The target is the helix-turn-helix domain protein from Pseudofrankia, shown here as a sequence that may be one domain of it. The binder is a nanobody, numbered sequentially along the chain shown.

Target sequence: MAANRTSTSVRTPLPHELREERRQAGRTQREVADEMDWSESKIYRIEKGEVGISTTDLKALLSYYRVTDEDRISYLIRMRRAGREAGPPGS
Starting binder sequence: EVQLVESGGGLVQTGGSLRLSCTASGSISNILFMGWYRQVPGTQYELVAGITIFSSIHYEDSVKGRFTISRDNAKNTLYLQMNSLKPEDTGMYYCAGLTEDQPGRSWGQGTQVTVSS

In silico complex, binder last:
Amino acid sequence: MAANRTSTSVRTPLPHELREERRQAGRTQREVADEMDWSESKIYRIEKGEVGISTTDLKALLSYYRVTDEDRISYLIRMRRAGREAGPPGS
Amino acid sequence: EVQLVESGGGLVQTGGSLRLSCTASGSISNILFMGWYRQVPGTQYELVAGITIFSSIHYEDSVKGRFTISRDNAKNTLYLQMNSLKPEDTGMYYCAGLTEDQPGRSWGQGTQVTVSS
Repeated sequence: MAANRTSTSVRTPLPHELREERRQAGRTQREVADEMDWSESKIYRIEKGEVGISTTDLKALLSYYRVTDEDRISYLIRMRRAGREAGPPGS
Repeated sequence: EVQLVESGGGLVQTGGSLRLSCTASGSISNILFMGWYRQVPGTQYELVAGITIFSSIHYEDSVKGRFTISRDNAKNTLYLQMNSLKPEDTGMYYCAGLTEDQPGRSWGQGTQVTVSS
């Protein structure tokens, strides 16, 4: 597949941190899927880093988990943006 | 802007150990995240280990128990102790850092780790 050299994203800790936010909120993946109107497979893949999450969905998810600390929210949004970046230059 | 300089890579036999270092310098603000990435040739970068401003430590499953990340805040230096090395650990290892005032991650130039069988 020739199209993918420029589309390779580089992982951050965000998927793991979202899993931990869900666990700390006491929610199952099924409960999240129901709340967000997602398949259960979607939340699983987000937490594994296999699929990305939009800023809108991230904010909704954090609201559902009752994450209210502005610094924490800002950090997670910033980490989401970093995860869309290509890898190091000249690698 | 932040500059990252790695060192410590090399050639080692299976079962051996290496210690990587990454020193951050330049215009350093709060560092939100620092981590080690490795590149499997022709594929994506894998986050091997990282530490966040909240002191959370993350390891890739395949390195848990063998690799230890640590940070010396006084020296702005991140370390990766790699024990019980295996041939599948071979790759180019990059230090990456995300600061509050940079739009994206800063990357080092990489250091080669080669594990012979």

The site joins two helical stretches of the target, one around Pro13, His16 and Glu17, the other running from Asp71 to Ala82, with flexible segments on either side: Val10 to Thr12 before the first, and Glu85 to Pro89 after the second. It offers greasy surface at Pro13 and Met79, an aromatic ring at Tyr75, and charge at Arg72, Arg78 and Glu85. In the starting model, binder residues Leu32 and Phe33 (CDR1), Thr52, Phe54 and His58 (CDR2) and Leu98 (CDR3) cover the helices. Backbone hydrogen bonds from the binder's CDR3 reach Arg78, while binder Arg105 and several framework aromatics hold the flexible segments.

All structures and all changes in binding described here are computed, not measured. Each mutant is built on the template, the design with the best predicted binding so far, and replaces it only if predicted to bind better.

The first mutant combines F33V in CDR1 with G104V in CDR3, and is predicted to destabilize the complex strongly. In the template, Phe33 packs against target Pro13 and Met79, while Gly104 only grazes Glu85. The mutant has no reliable modelled pose, so its new contacts are unknown. Valine's smaller side chain probably covers less of the greasy patch. The template stays.

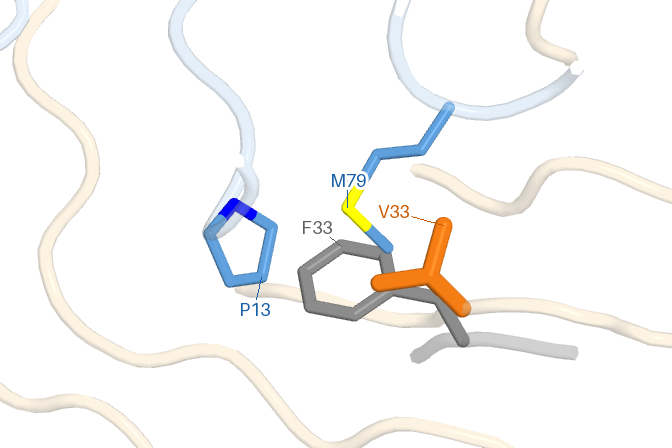
F33V at target residues Pro13 and Met79, with the old side chain gray, the new one orange and the target's residues blue. Here and below, any dashes link polar atoms that lie close in one sampled model; the text goes by what most predictions agree on, which may be fewer bonds.

L98K and P103F, both in CDR3, come next; together they are predicted to impair binding severely. Leu98 sits against target Arg78, Met79 and Ala82, and Pro103 lies at the edge near Arg78 and Glu85. Again the model finds no dependable placement. A likely problem is lysine's positive charge beside Arg78. Neither edit is kept.

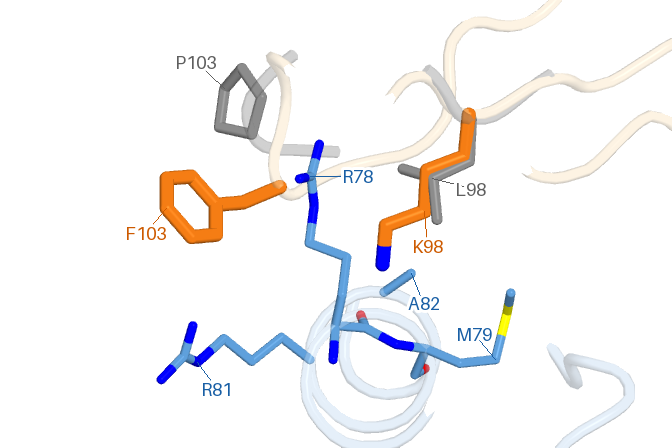
L98K and P103F laid onto the earlier design's pose, near target residues Arg78, Met79, Arg81 and Ala82.

The next mutant carries F33D, E100L and D101T, and its predicted loss of binding is large. Phe33 is the CDR1 ring on Pro13 and Met79; Glu100 gives a backbone hydrogen bond to target Arg78, which Asp101 touches only lightly. With no trustworthy pose, the fate of these contacts is unclear, but a charged aspartate is presumably a poor match for the greasy patch. The template is unchanged.

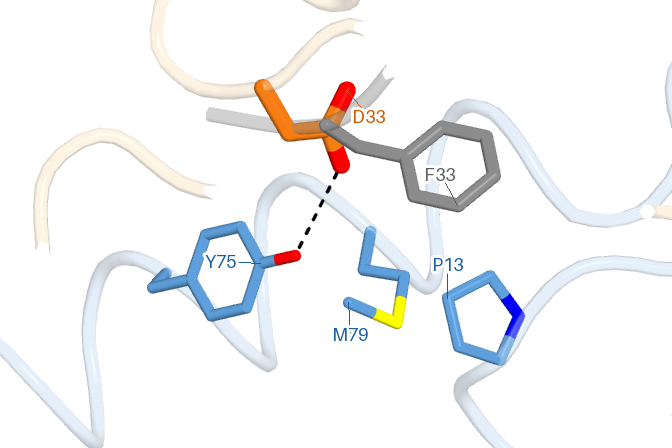
F33D near target residues Pro13, Tyr75 and Met79.

L32R in CDR1 is paired with D101E in CDR3, and the pair is predicted to destabilize the complex by a wide margin. Leu32 packs on target Tyr75 and Arg78; Asp101 merely brushes Arg78. The mutant's interface is not modelled with confidence. Arginine at 32 probably suffers from like charge near Arg78. Both edits are dropped.

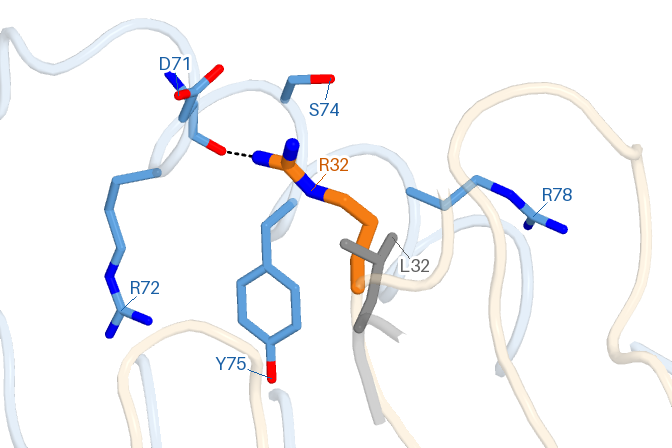
L32R near target residues Asp71, Arg72, Ser74, Tyr75 and Arg78.

F33I, F54M and G104S then change CDR1, CDR2 and CDR3 together, and binding is predicted to be greatly impaired. The template's Phe33 covers Pro13 and Met79, and its Phe54 lies on target Arg72 and Tyr75; Gly104 is peripheral. No firm pose emerges. Losing two aromatic rings at once may weaken the fit, though the edits cannot be separated. The template holds.

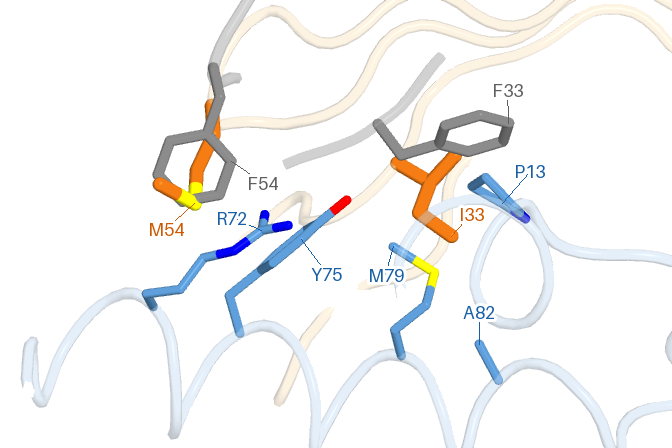
F54M and F33I near target residues Pro13, Arg72, Tyr75, Met79 and Ala82.

F33L is next joined by two CDR2 edits, T52A and F54H. This mutant is predicted to impair binding, plainly but less drastically than those before it. Thr52 and Phe54 both pack on target Tyr75, and Phe54 also reaches Arg72. The new arrangement is uncertain in the model. Histidine keeps an aromatic ring but is more polar, which may suit this contact less well. Nothing carries forward.

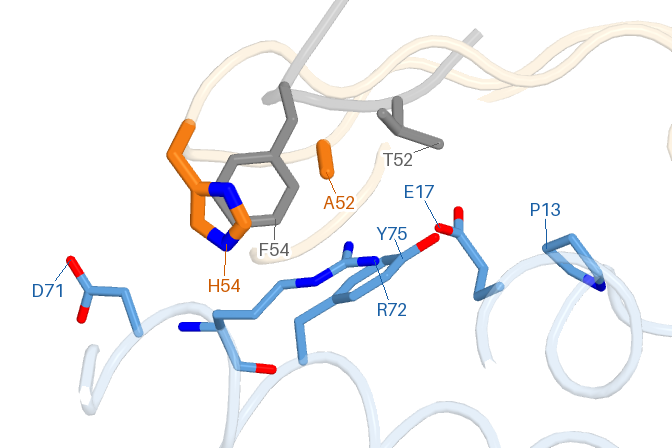
F54H and T52A near target residues Pro13, Glu17, Asp71, Arg72 and Tyr75.

H58F in CDR2 is combined with Q102G and G104R in CDR3, and the mutant is predicted to stabilize the complex greatly. His58 packs on target Pro13, His16 and Glu17 and hydrogen-bonds to His16; Phe58 keeps the packing on Pro13 and His16 but gives up the hydrogen bond. Gly102 retains the backbone hydrogen bond to Arg78, Arg104 sits lightly near Arg78 and Glu85, and Leu98 loses Met79. Phenylalanine's less polar ring may suit Pro13 better, but the gain belongs to the set. All three edits enter the template.

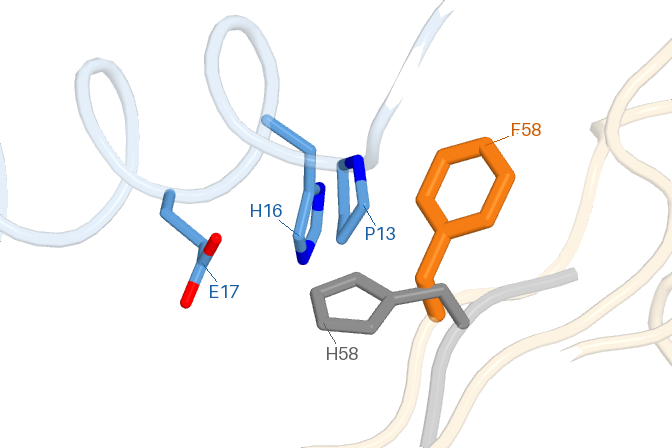
H58F near target residues Pro13, His16 and Glu17.

R104Q and R105D now alter neighboring CDR3 residues, and are predicted to destabilize the complex strongly. Arg104 has only light contact. Arg105 does more: its side chain hydrogen-bonds to the target backbone at Val10, Arg11 and Ala82 and forms a salt bridge with Glu85, to which its own backbone also bonds. The mutant yields no secure pose. Aspartate would put like charge near Glu85, a probable penalty. Both arginines remain.

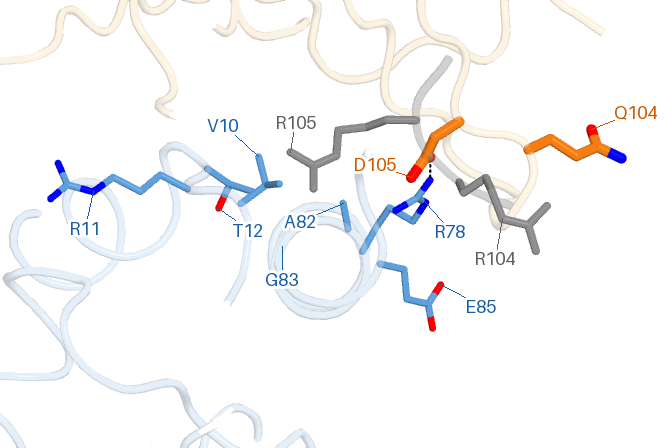
R105D and R104Q near target residues Val10, Arg11, Thr12, Arg78, Ala82, Gly83 and Glu85.

With L32H in CDR1 and F54S in CDR2, predicted binding is again severely impaired. These edits replace the leucine on Tyr75 and Arg78 and the phenylalanine on Arg72 and Tyr75. The model does not settle on an interface. Serine's small, polar side chain probably leaves much of Phe54's surface uncovered. The template does not change.

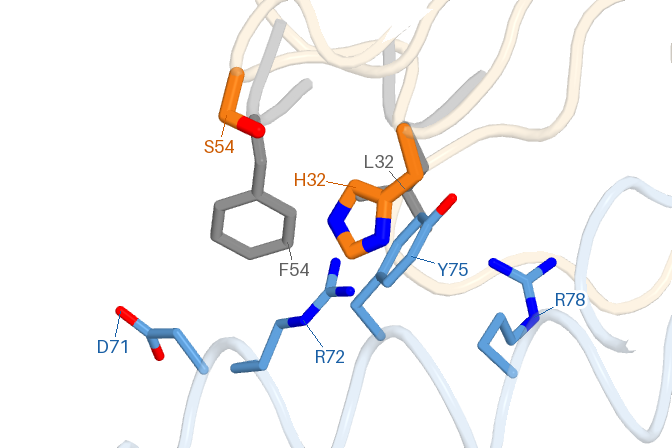
L32H and F54S laid onto the earlier design's pose, near target residues Asp71, Arg72, Tyr75 and Arg78.

L32I and R104G form a gentler-looking pair, yet the complex is predicted to be strongly destabilized. Ile32 still packs on Arg78 but loses Tyr75, perhaps because its branched shape fits less well. Gly104 stays only lightly in contact with Arg78 and Glu85. These modest changes do not fully explain so large an effect. Neither edit is retained.

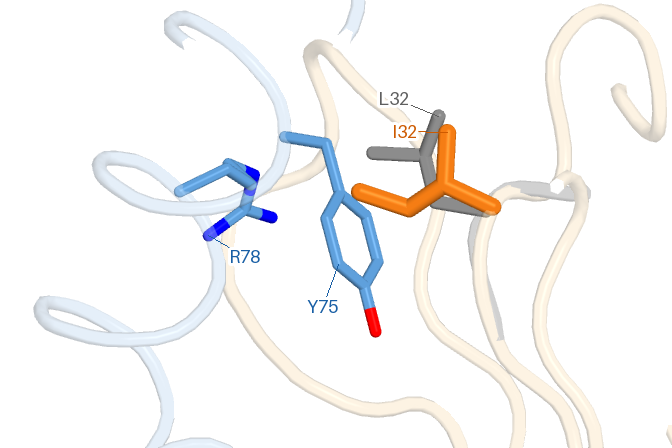
L32I near target residues Tyr75 and Arg78.

I57L in CDR2 and R105F in CDR3 are predicted to impair binding to a plain degree. Residue 57 has no steady target contact before or after. Phe105 gains packing on target Thr12 and Ala82 but loses Arg105's hydrogen bonds and its salt bridge with Glu85. Phenylalanine cannot replace that charge pairing, a likely cost. The template keeps Ile57 and Arg105.

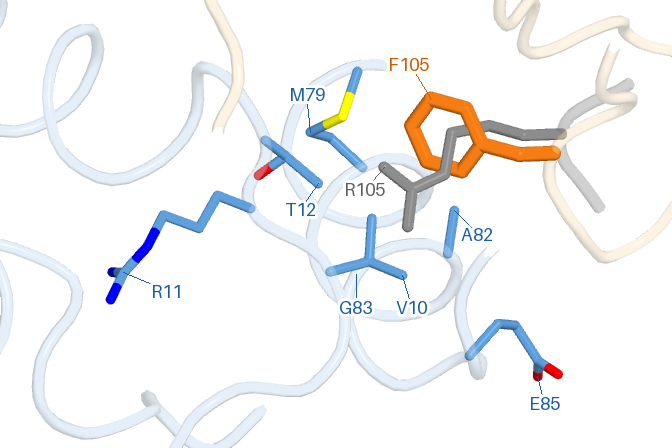
R105F near target residues Val10, Arg11, Thr12, Met79, Ala82, Gly83 and Glu85.

T52A and F58G, both in CDR2, are predicted to destabilize the complex heavily. Ala52 still packs on Tyr75, whereas Gly58 loses Phe58's contacts with Pro13 and His16. New packing by Phe54 on Asp71 and by Leu98 on Met79 does not rescue the prediction. Glycine has no side chain to cover the first helix, which probably matters. Both edits are discarded.

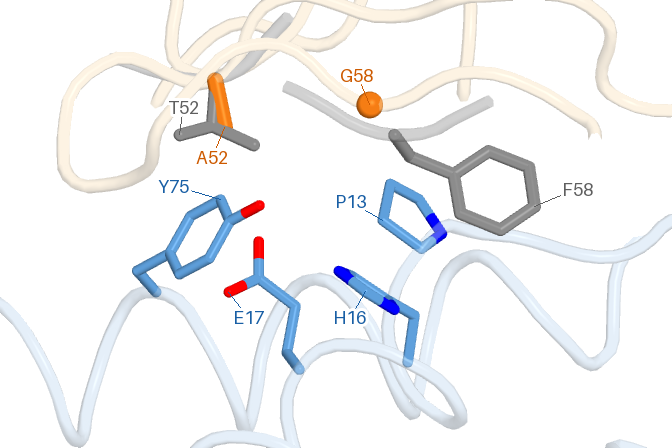
T52A and F58G near target residues Pro13, His16, Glu17 and Tyr75.

L32M, E100Q and P103Y are predicted to impair binding plainly. Met32 keeps Leu32's packing on Tyr75 and Arg78, Gln100 makes a backbone hydrogen bond to Arg78, and Tyr103 makes one to Arg81. Binder Lys64 also comes near target Arg19, an unfavorable pairing of like charges, but the contacts as a whole do not explain the loss. The template persists.

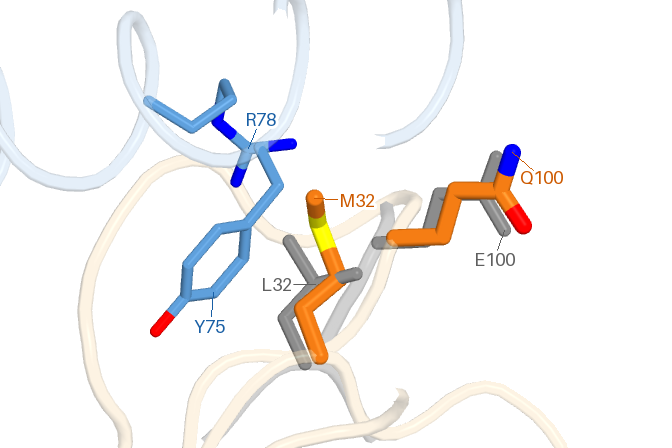
L32M and E100Q near target residues Tyr75 and Arg78.

L98F and R104L bring a large predicted loss of binding, and the modelled pose shifts. Phe98 leaves Arg78 for target Val10, Thr12 and Ala86, while Leu104 has no steady contact. Glu100 gains a salt bridge with Arg78, but backbone hydrogen bonds from Thr99 and Gly102 to that residue disappear. The bulkier ring at 98 may force the rearrangement. The edits are not adopted.

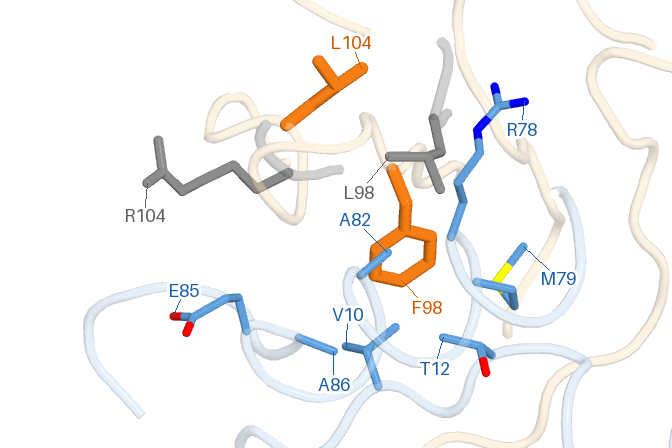
L98F and R104L near target residues Val10, Thr12, Arg78, Met79, Ala82, Glu85 and Ala86.

F33Y, F54R and F58L are likewise predicted to impair binding strongly. Tyr33 keeps Pro13 and Met79 and adds Thr12; Leu58 keeps Pro13 and His16. Arg54, however, loses steady contact with the target, and Leu32 and Thr52 lose Arg78 and Tyr75 respectively. Like charge between Arg54 and target Arg72 is a plausible reason. The three phenylalanines stay.

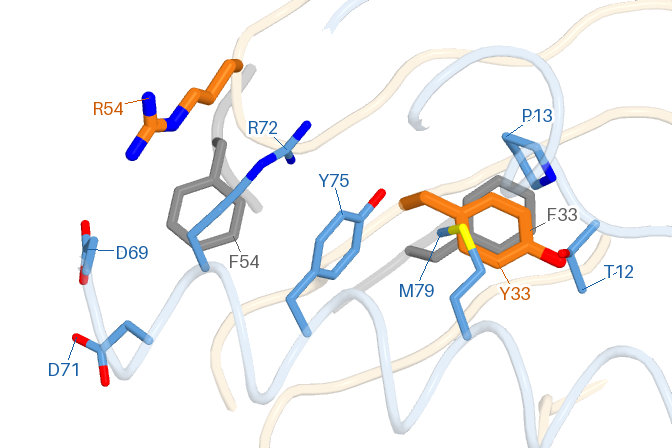
F33Y and F54R near target residues Thr12, Pro13, Asp69, Asp71, Arg72, Tyr75 and Met79.

F33I, F54K and R104K are predicted to destabilize the complex severely. They alter the CDR1 ring on Pro13 and Met79, the CDR2 ring on Arg72 and Tyr75, and the lightly placed arginine near Glu85. No convincing pose results. Lysine at 54 probably meets the same like charge at Arg72. Nothing is carried over.

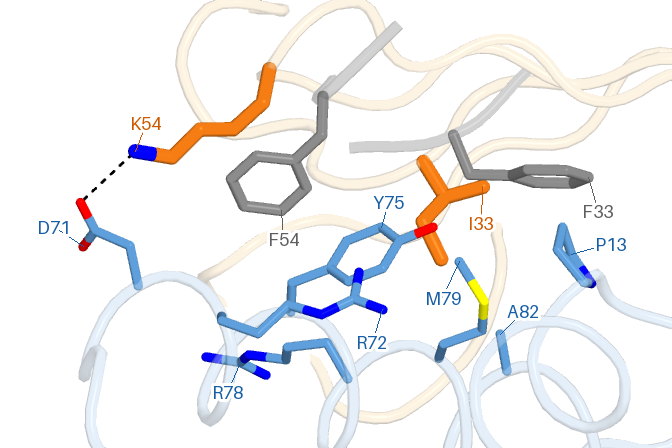
F54K and F33I near target residues Pro13, Asp71, Arg72, Tyr75, Arg78, Met79 and Ala82.

T52N in CDR2 and R105T in CDR3 are predicted to improve binding clearly. Asn52 keeps its packing on Tyr75 and adds hydrogen bonds to Glu17 and Tyr75, a likely benefit of its polar amide. Thr105 gives up Arg105's salt bridge and its bonds to the target backbone, but hydrogen-bonds to Glu85 through both side chain and backbone. Which edit helps is unresolved; both join the template.

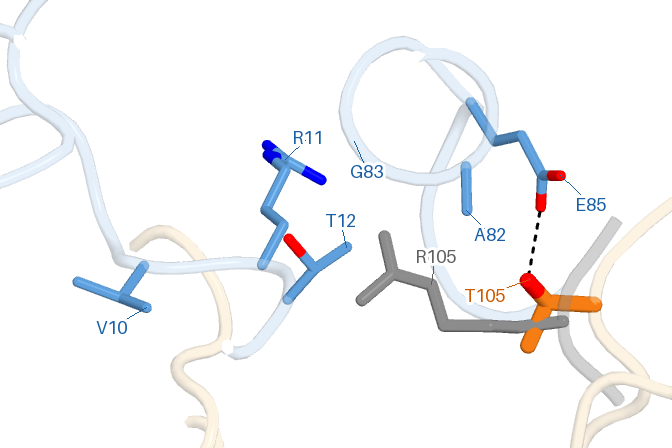
R105T near target residues Val10, Arg11, Thr12, Ala82, Gly83 and Glu85.

F33I and L98F are predicted to impair binding plainly, with another shift in pose. Ile33 still packs on Pro13 and Met79 and adds Glu17, but Phe98 moves from Arg78 and Met79 to Thr12, Pro13 and Glu85. Leu32 loses Arg78, and Asn52 loses its hydrogen bond to Tyr75. Phenylalanine's size at 98 may again be the difficulty. The template remains in place.

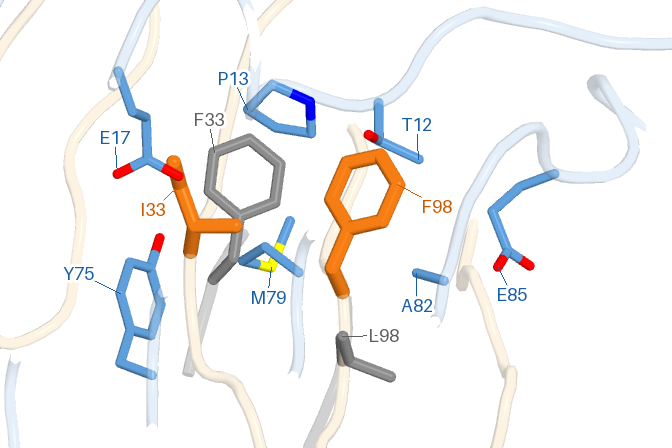
L98F and F33I near target residues Thr12, Pro13, Glu17, Tyr75, Met79, Ala82 and Glu85.

I31F in CDR1 and E100I in CDR3 are predicted to stabilize the complex clearly. Residue 31 has no steady target contact in either form. Ile100 replaces a light touch on Arg78 with a backbone hydrogen bond, and Thr99 regains one too, while Leu98 loses Met79. The added backbone bonds may help, but they do not isolate either edit's share. Both are accepted.

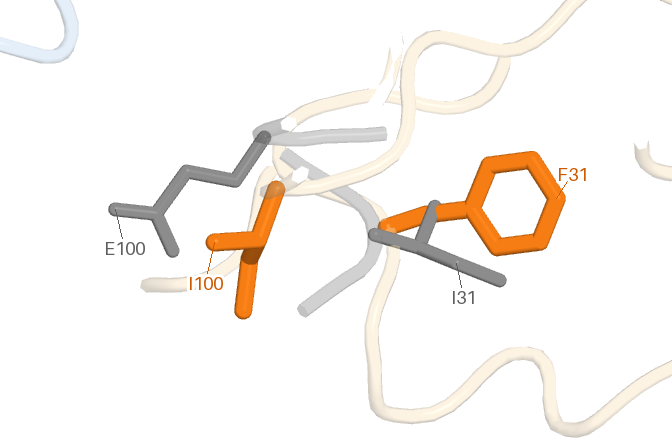
I31F and E100I, with no target residue close enough to be drawn.

This last mutant is the best design overall, and its predicted improvement over the starting binder is large.

Final binder sequence: EVQLVESGGGLVQTGGSLRLSCTASGSISNFLFMGWYRQVPGTQYELVAGINIFSSIFYEDSVKGRFTISRDNAKNTLYLQMNSLKPEDTGMYYCAGLTIDGPRTSWGQGTQVTVSS

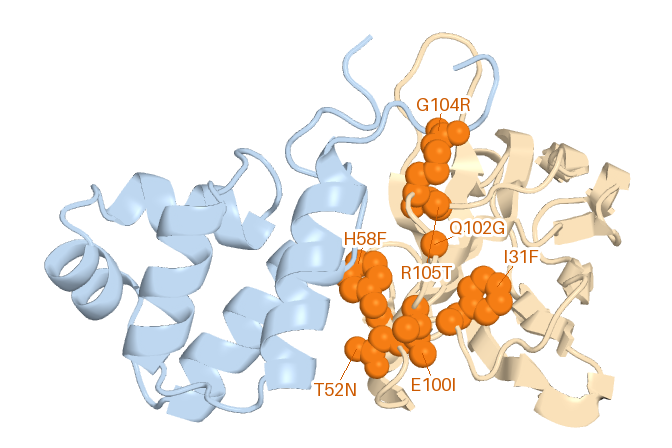
The whole final complex, with the target pale blue, the binder pale orange and the side chains that differ from the start shown as orange spheres.

The predictions favor a binder that lays compact greasy and aromatic side chains across the target's helices. Leucine at 32 serves Tyr75 and Arg78; phenylalanine at 33 serves Pro13 and Met79; phenylalanine at 54 serves Arg72 and Tyr75. Every replacement tried at these positions sits in a mutant with weaker predicted binding, but always beside other edits, so the evidence supports keeping these residues without proving each one essential. Positive charge at 32, 54 or 98 is best avoided near the target's arginines. Leucine is also favored at 98, where phenylalanine twice accompanies a shifted pose.

At 58, phenylalanine belongs to a strongly favored set, while glycine and leucine appear in disfavored ones. Asparagine at 52 offers polar contact with Glu17 and Tyr75. At 105, threonine is favored alongside Asn52, so arginine's salt bridge with Glu85 is not indispensable; aspartate and phenylalanine fare poorly in their combinations. Around 99 to 102, the CDR3 backbone should stay able to hydrogen-bond to Arg78, though those bonds alone do not guarantee better predicted binding. The framework contacts from Tyr37, Tyr45, Leu47, Tyr94 and Trp107 to the target's flexible segments are never varied, so keeping them is prudent rather than tested.